User: Which surface of the target does this binder cover? The target is a DUF4325 domain-containing protein from Pseudomonadota, possibly just one domain of it.

Target: MYQIKIAKDFSRTPGGRHKRLGPASGEEFRDVLVQTLKMHPNENIEIIFDGAEGYGSSFLEEAFGGLVRLNLFPDNIIRDRLILTANSPDFETYVSETKQYIRDAISRKSIRR

Starting binder: SREELRRRMEEGLEDFREEMERSPGFDESYLRALVKDFVEFYAGELEEGDEEFLRELLRNIERDYRVHQRRKRAEAAQ

Backbone model:
Amino acid sequence: MYQIKIAKDFSRTPGGRHKRLGPASGEEFRDVLVQTLKMHPNENIEIIFDGAEGYGSSFLEEAFGGLVRLNLFPDNIIRDRLILTANSPDFETYVSETKQYIRDAISRKSIRR
Amino acid sequence: SREELRRRMEEGLEDFREEMERSPGFDESYLRALVKDFVEFYAGELEEGDEEFLRELLRNIERDYRVHQRRKRAEAAQ
């Protein structure tokens, strides 16, 4: 299983939504996810949330909801192969929020079809 | 352009305001870290007048944080 610890491998302080507006953006992490899925096509990818200062809702929605919207991977690959991990209650809230953004993005595609 | 740079900075900080309102874990340490990274991100684009503009934006968001924290404490005490 390939692992990404966001705080170690990306940023201890994830920022806002867009690359052009600030550092460590959701768009930037979305690019990391795309590259990781391409480089590890037959592995689960564990995303570890612990250790960061925090996560903005716009960061999480763009990185993960935006990943679904790019339509570069089947929805089941994104839903099932990304293993979102948190070891404390504070970070479990972010994981739950992120799972909802993935589900919402998938649902919106189904409705618009 | 200078007007576009300033608009970009304003838009970028709006995400911090939104997170401040939504996240119970948003604390002063996180805000300070975000501000530091934000200043570093724009450092190479700033001219003298832009530094003062950015500094004022940062004062405003720190003030908004303090107001938000007071409101949260008042609501929790009810």

Reply: The binder lays two helices across the target's stretch from T13 to P23 and its neighboring E53 to S57 segment, reaching E97 at the edge. Much of this surface is glycine-rich loop with accessible backbone. All structures and binding outcomes here are computed, not measured. Mutations are always in the binder, the residues they touch are the target's, and each trial is compared with the parent, the best design so far.

User: Binder S23, in the loop between the helices, grazes target Y94. What is the verdict on S23N?

Reply: Neutral, by prediction, so the parent stays. Asparagine hydrogen-bonds to Y94, but that may only repay the cost of displacing water.

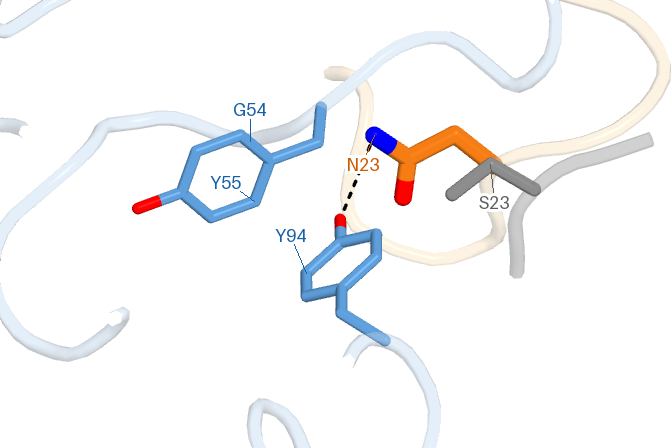
S23N near target G54, Y55 and Y94, with the old side chain gray, the new one orange and target residues blue. Throughout, dashed lines are the polar contacts of just the one model drawn; a bond that most other predictions lack is treated as absent in the text.

User: Say whether R8M+D15Y+A33V raises binding. R8 hydrogen-bonds to target R20's backbone, near its like charge, and rests on L21. D15 lies against G16 and bonds to R17's backbone, while A33 contacts T13.

Reply: It doesn't; predicted binding falls sharply, with no reliable docking arrangement. Lost backbone bonds or added bulk could be responsible, but no mutation can be singled out.

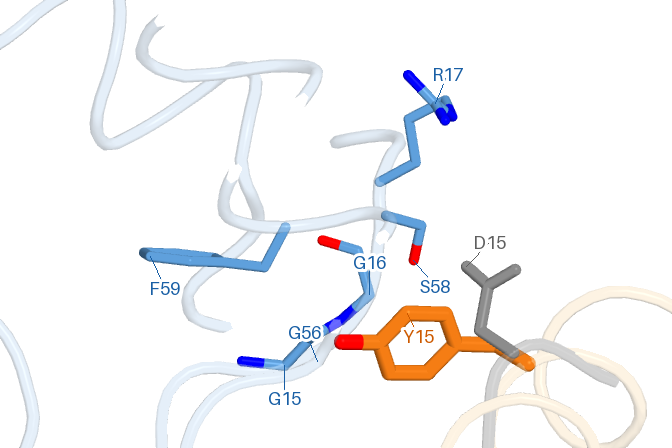
D15Y overlaid on the parent's pose, near target G16, R17 and S58.

User: True or false: D15E+E19F+F41N would boost affinity. Besides D15, this changes E19, which meets target G56 and bonds to S57's backbone, and F41, which covers R20 through P23.

Reply: False; expected affinity drops steeply, and the model cannot place the binder confidently. Losing E19's carboxylate or F41's broad ring is a plausible cause, though their effects are entangled.

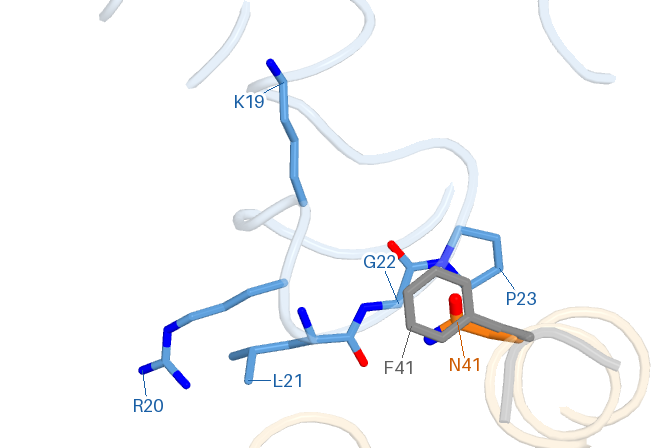
F41N overlaid on the parent's pose, beside target K19 through P23.

User: A33, in helix 2, sits against target T13. Does A33G sacrifice binding strength?

Reply: No, predicted strength improves greatly, and this becomes the parent. Glycine only skims T13; elsewhere, binder E4 gains a salt bridge to R20 and F41 loses contact with L21. Glycine usually destabilizes helices, but removing the methyl may let this one settle better against the target.

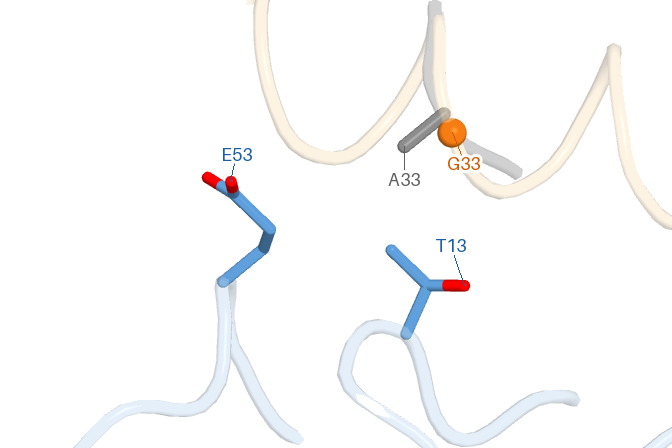
A33G beside target T13 and E53.

User: E11, in helix 1, leans on target L21 in this parent. Verdict on E11F?

Reply: Detrimental in the prediction. Phenylalanine still contacts L21, and binder D15 and Y30 gain backbone bonds, but E4's bridge to R20 disappears. The rigid ring may fit this spot awkwardly.

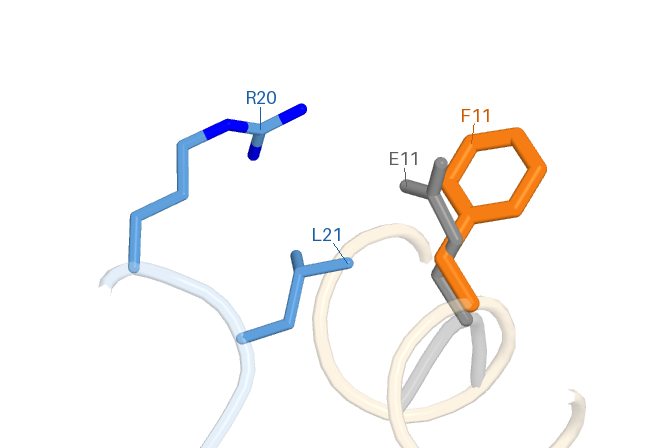
E11F beside target R20 and L21.

User: S23 now has no consistent partner. Say whether S23D raises binding.

Reply: It doesn't; computed binding is far weaker, and no dependable pose emerges. Since neutral asparagine was tolerated earlier, the negative charge is the likely problem.

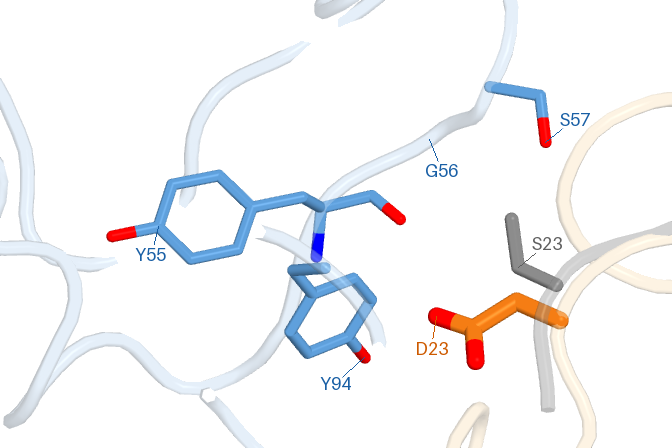
S23D overlaid on the parent's pose, near target Y55, G56, S57 and Y94.

User: D15, in helix 1, only brushes target G16, R17 and L21 in this parent. True or false: D15E would boost affinity.

Reply: True, predicted affinity goes up, and D15E joins A33G in the parent. Glutamate lies against G16 and L21 and hydrogen-bonds to the backbone of R17 and H18, while binder F41 regains L21. The extra methylene probably brings the carboxylate within comfortable reach of the backbone NH groups.

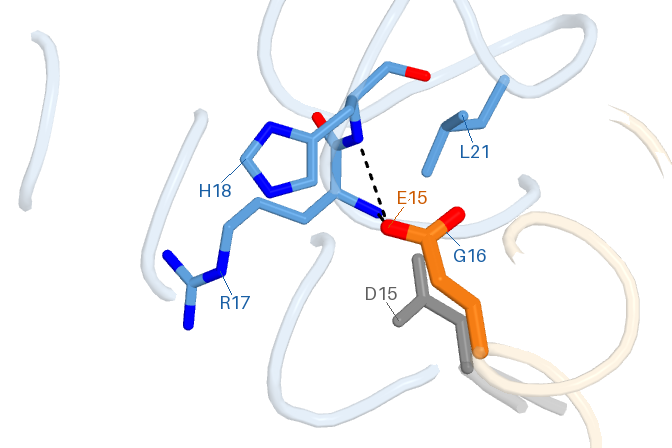
D15E with target G16, R17, H18 and L21.

User: D37, in helix 2, hydrogen-bonds to target T13. Does D37A sacrifice binding strength?

Reply: No, modelled strength is preserved, though with no gain the parent keeps D37. Alanine makes only glancing contact with T13 and P23, suggesting that the bond contributes little.

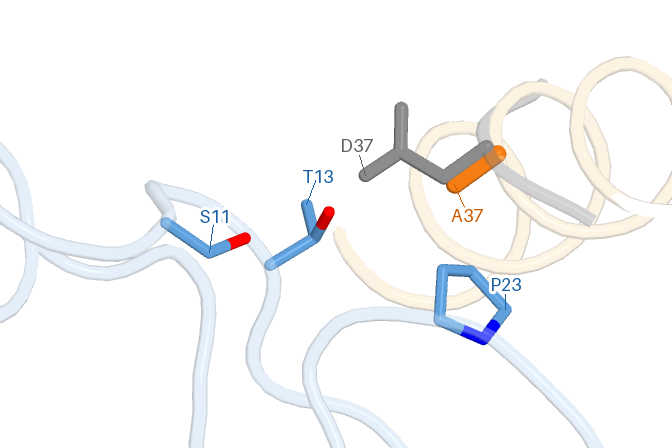
D37A near target S11, T13 and P23.

User: Verdict on R2F+E11R+K36R? R2 and K36 have no lasting contacts, while E11 now forms a salt bridge with target R20 and touches L21.

Reply: Strongly detrimental, as predicted. F2 and R36 find no partners, and binder E15 loses L21. R11 keeps L21 but puts a positive charge beside R20. Repulsion is a reasonable explanation, although E11R is not tested alone.

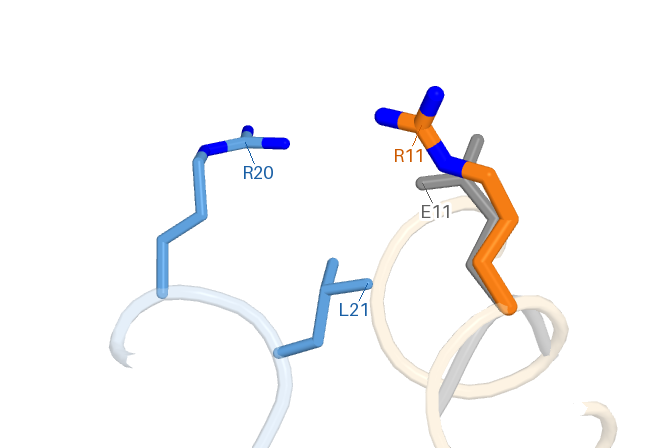
E11R beside target R20 and L21.

User: Say whether R8I+G12M+L34N raises binding. R8 holds target R20's backbone and L21, G12 grazes L21, and L34 lightly meets T13 through G15.

Reply: It doesn't; predicted binding is much lower, with no trustworthy placement. Isoleucine cannot make R8's hydrogen bond, methionine may crowd L21, and asparagine may weaken the binder's own core. Any could contribute.

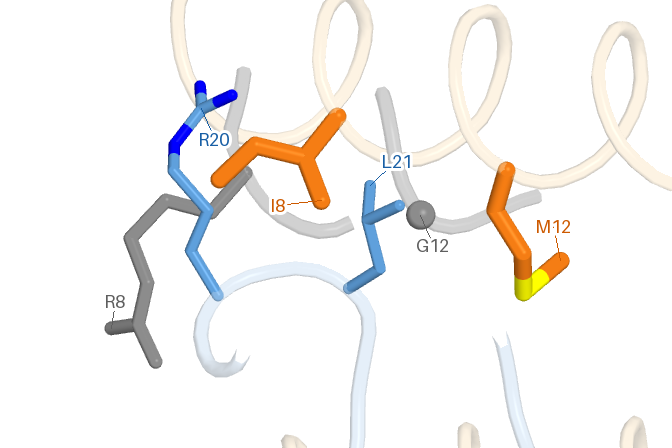
R8I+G12M near target R20 and L21.

User: G25, in the binder's loop, just reaches target Y94. True or false: G25L would boost affinity.

Reply: False; computed affinity goes down. Leucine settles against D90 and Y94, and helix 2 gains contacts, but binder E15 loses L21 and E19 loses its bonds to S58. The new packing may come at the expense of helix 1's fit.

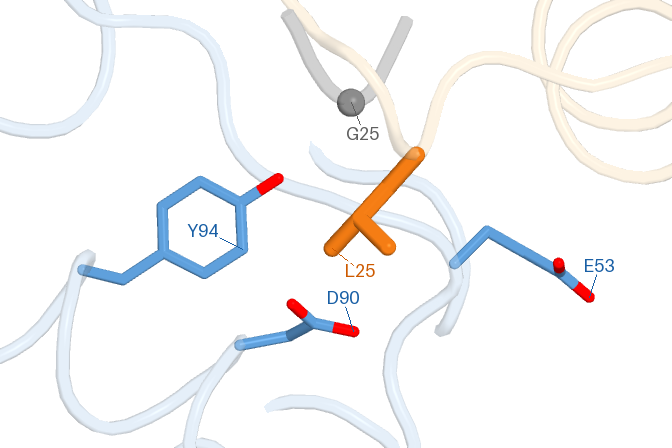
G25L near target E53, D90 and Y94.

User: In the present parent, S23 brushes target Y55. Does S23D sacrifice binding strength here?

Reply: Yes, a great deal of predicted strength is lost. Aspartate finds no stable partner and the binder shifts, parting E15 from target L21 and E19 from S58. Negative charge again seems unwelcome, perhaps because target E53, D90 and E97 make the wider neighborhood acidic.

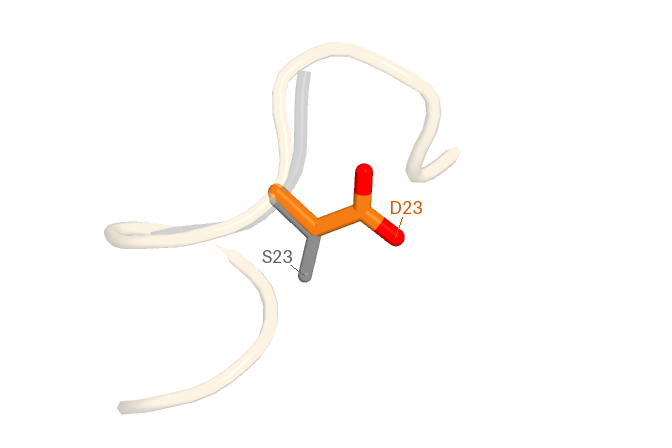
S23D with the parent overlaid on the new pose, and no target residue close enough to draw.

User: Verdict on E18R+G25L+D27S? E18 in helix 1 and D27 in the loop lack steady contacts, and G25 grazes target Y94.

Reply: Beneficial, by prediction, and all three enter the parent. L25 rests on D90, T93 and Y94, S27 skims E53, and R18 has no regular partner. Helix 1 rearranges its contacts: E15 trades L21 for a bond to S58, E19 switches from S58 to S57's side chain, and F16 meets G15. G25L alone was unfavorable, so its companions matter, possibly by reducing negative charge near the target's acidic residues.

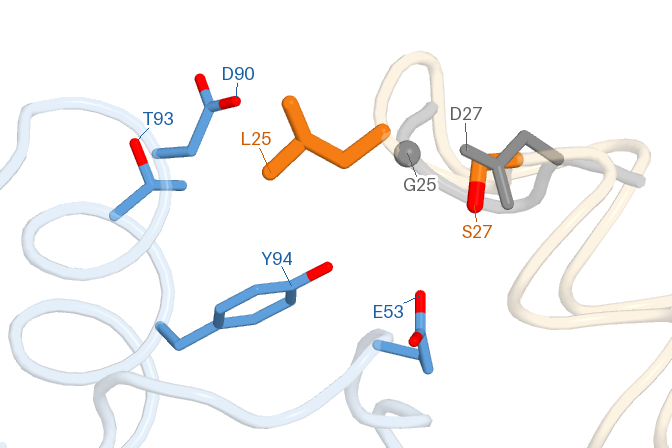
G25L+D27S with target E53, D90, T93 and Y94.

User: F16, in helix 1, lies against target G15. Say whether F16H raises binding.

Reply: It doesn't; expected binding falls a long way. Histidine still meets G15, so the contacts don't explain it. A smaller, polar ring may serve this glycine surface, or the binder's core, less well.

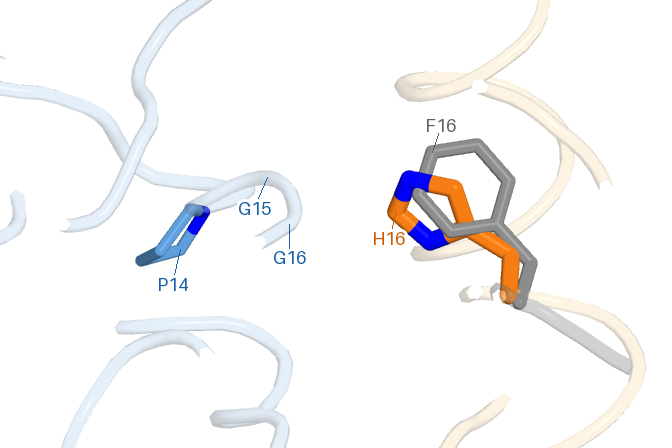
F16H beside target P14, G15 and G16.

User: E15 touches target G16 and hydrogen-bonds to R17's backbone and to S58. True or false: E15I would boost affinity.

Reply: False; modelled affinity plunges. Isoleucine keeps G16 but cannot make those bonds, and binder F16 loses G15 while E19 loses S57's side chain. This spot appears to need a hydrogen-bond acceptor with enough reach.

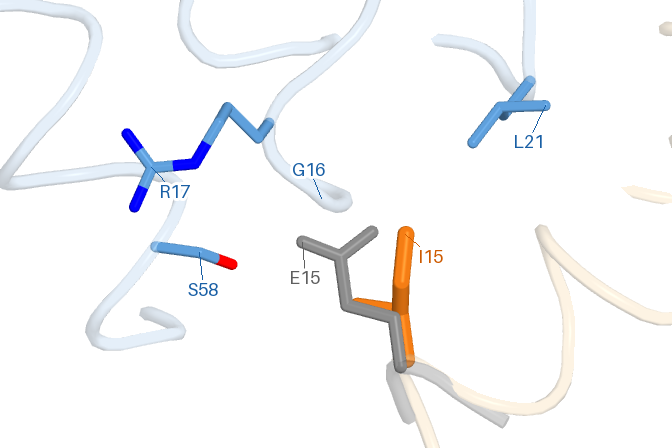
E15I with target G16, R17, L21 and S58.

User: Does E19V+R22L+F41H sacrifice binding strength? E19 meets target G56 and bonds to S57, R22 forms a salt bridge with E97, and F41 spans R20 through P23.

Reply: Yes, predicted strength suffers heavily. V19 touches G15, L22 touches S57, and H41 covers only G22 and P23. Hydrogen bonds, a salt bridge and ring packing vanish together, so the cost cannot be apportioned.

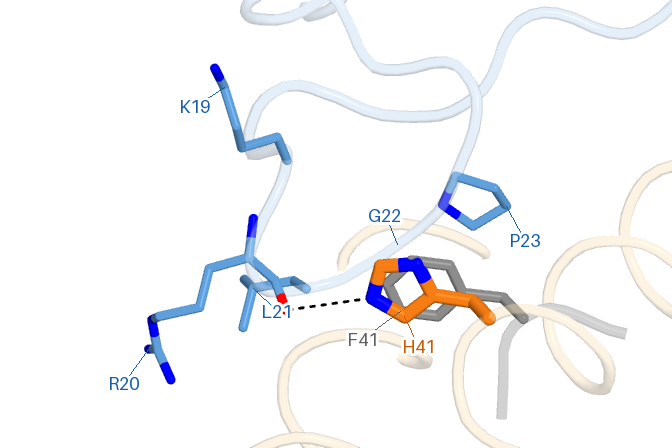
F41H beside target K19 through P23.

User: Verdict on R8L+F38M+F41Y? R8 and F41 both engage target R20 and L21, F41 also covers G22 and P23, and F38 brushes L21 and P23.

Reply: Highly detrimental in the model. L8 scarcely reaches R20 and L21, and M38 only grazes P23. Y41 keeps G22 and P23 and bonds to K19's backbone but leaves R20 and L21, and binder Y42 also lets go of L21. Uncovering that leucine probably outweighs the new hydrogen bonds.

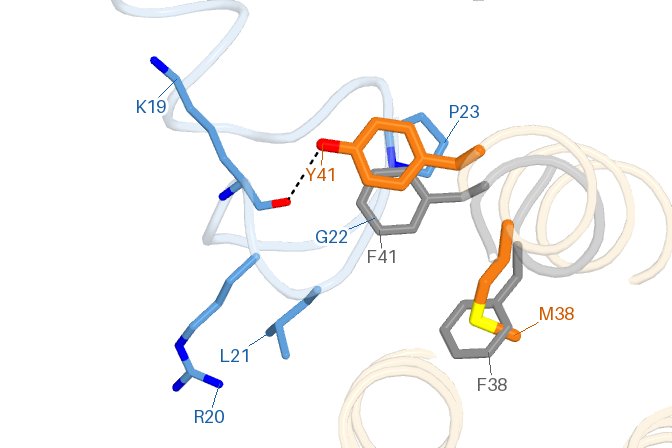
F38M+F41Y near target K19 through P23.

User: Say whether F16Y+Y30F+F38E raises binding. F16 meets target G15, and F38 grazes L21 and P23. Y30 nestles among T13, E53, G54 and Y55, bonding to the backbone of P14 and G56.

Reply: It doesn't; computed binding is far poorer, with no convincing pose. Y30F removes the bonding hydroxyl, while F16Y and F38E bring polar groups into probably hydrophobic surroundings. Which matters most is unresolved.

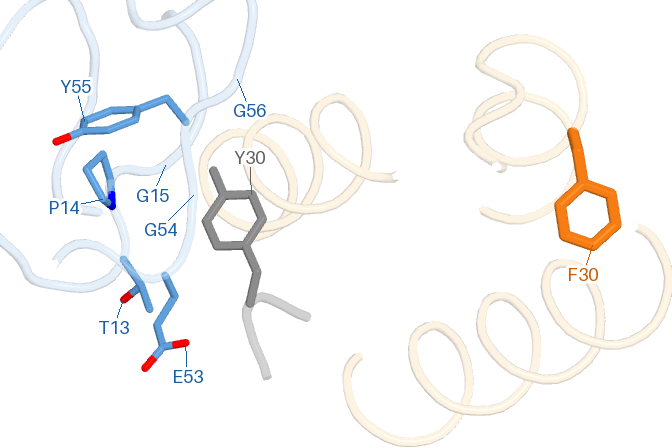
Y30F overlaid on the parent's pose, near target T13 through G15 and E53 through G56.

User: E11 pairs with target R20 and rests on L21. True or false: E11M would boost affinity.

Reply: False; predicted affinity stays level, and the parent keeps E11. Methionine retains L21 without the salt bridge, suggesting that a flexible, uncharged side chain can do as well as the acid.

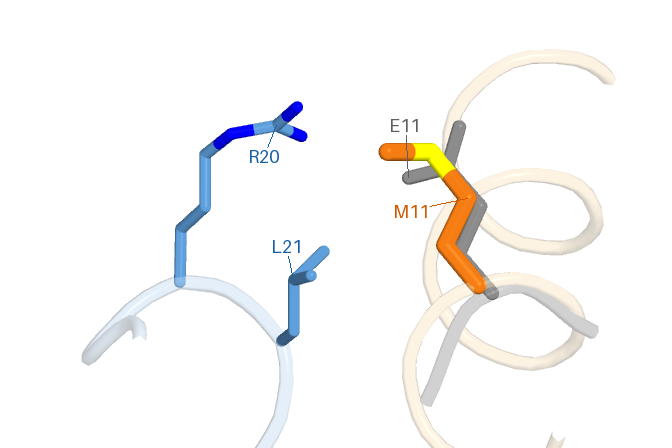
E11M beside target R20 and L21.

User: Which design is best overall?

Reply: The one carrying D15E+E18R+G25L+D27S+A33G. It has a confidently modelled interface and is predicted to bind far better than the start.

Final binder: SREELRRRMEEGLEEFRREMERSPLFSESYLRGLVKDFVEFYAGELEEGDEEFLRELLRNIERDYRVHQRRKRAEAAQ

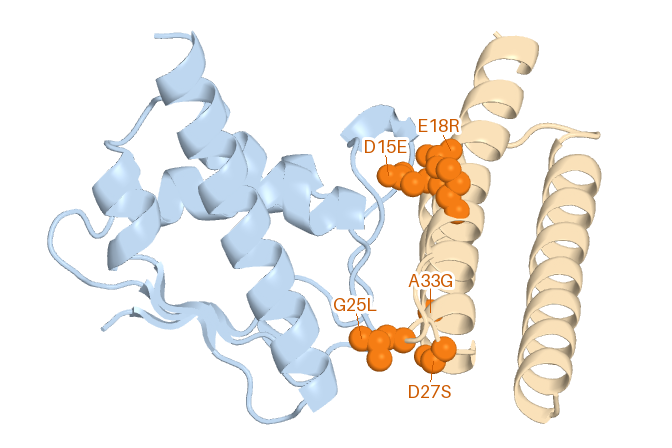
The final complex, with the target pale blue, the binder pale orange and side chains that differ from the start as orange spheres.

User: What does this target want from a binder?

Reply: The predictions favor close fit and hydrogen bonds along its glycine-rich loops. Single mutations give the clearest support to glutamate at binder position 15, reaching target R17's backbone and S58, phenylalanine at 16 over G15, and glycine at 33 opposite T13.

They also favor keeping binder R8, F41 and Y42 around target R20 and L21, Y30's hydroxyl at the P14 and G56 backbone, E19 at S57, and R22 paired with E97. That evidence is weaker, since these change only in groups or, for Y42, not at all. Leucine at 25, against target D90, T93 and Y94, is favored only alongside E18R+D27S.

Binder position 11 accepts glutamate or methionine, 37 accepts aspartate or alanine, and 23 accepts serine or asparagine. The predictions argue against aspartate at 23, isoleucine at 15, histidine at 16, and phenylalanine or probably arginine at 11.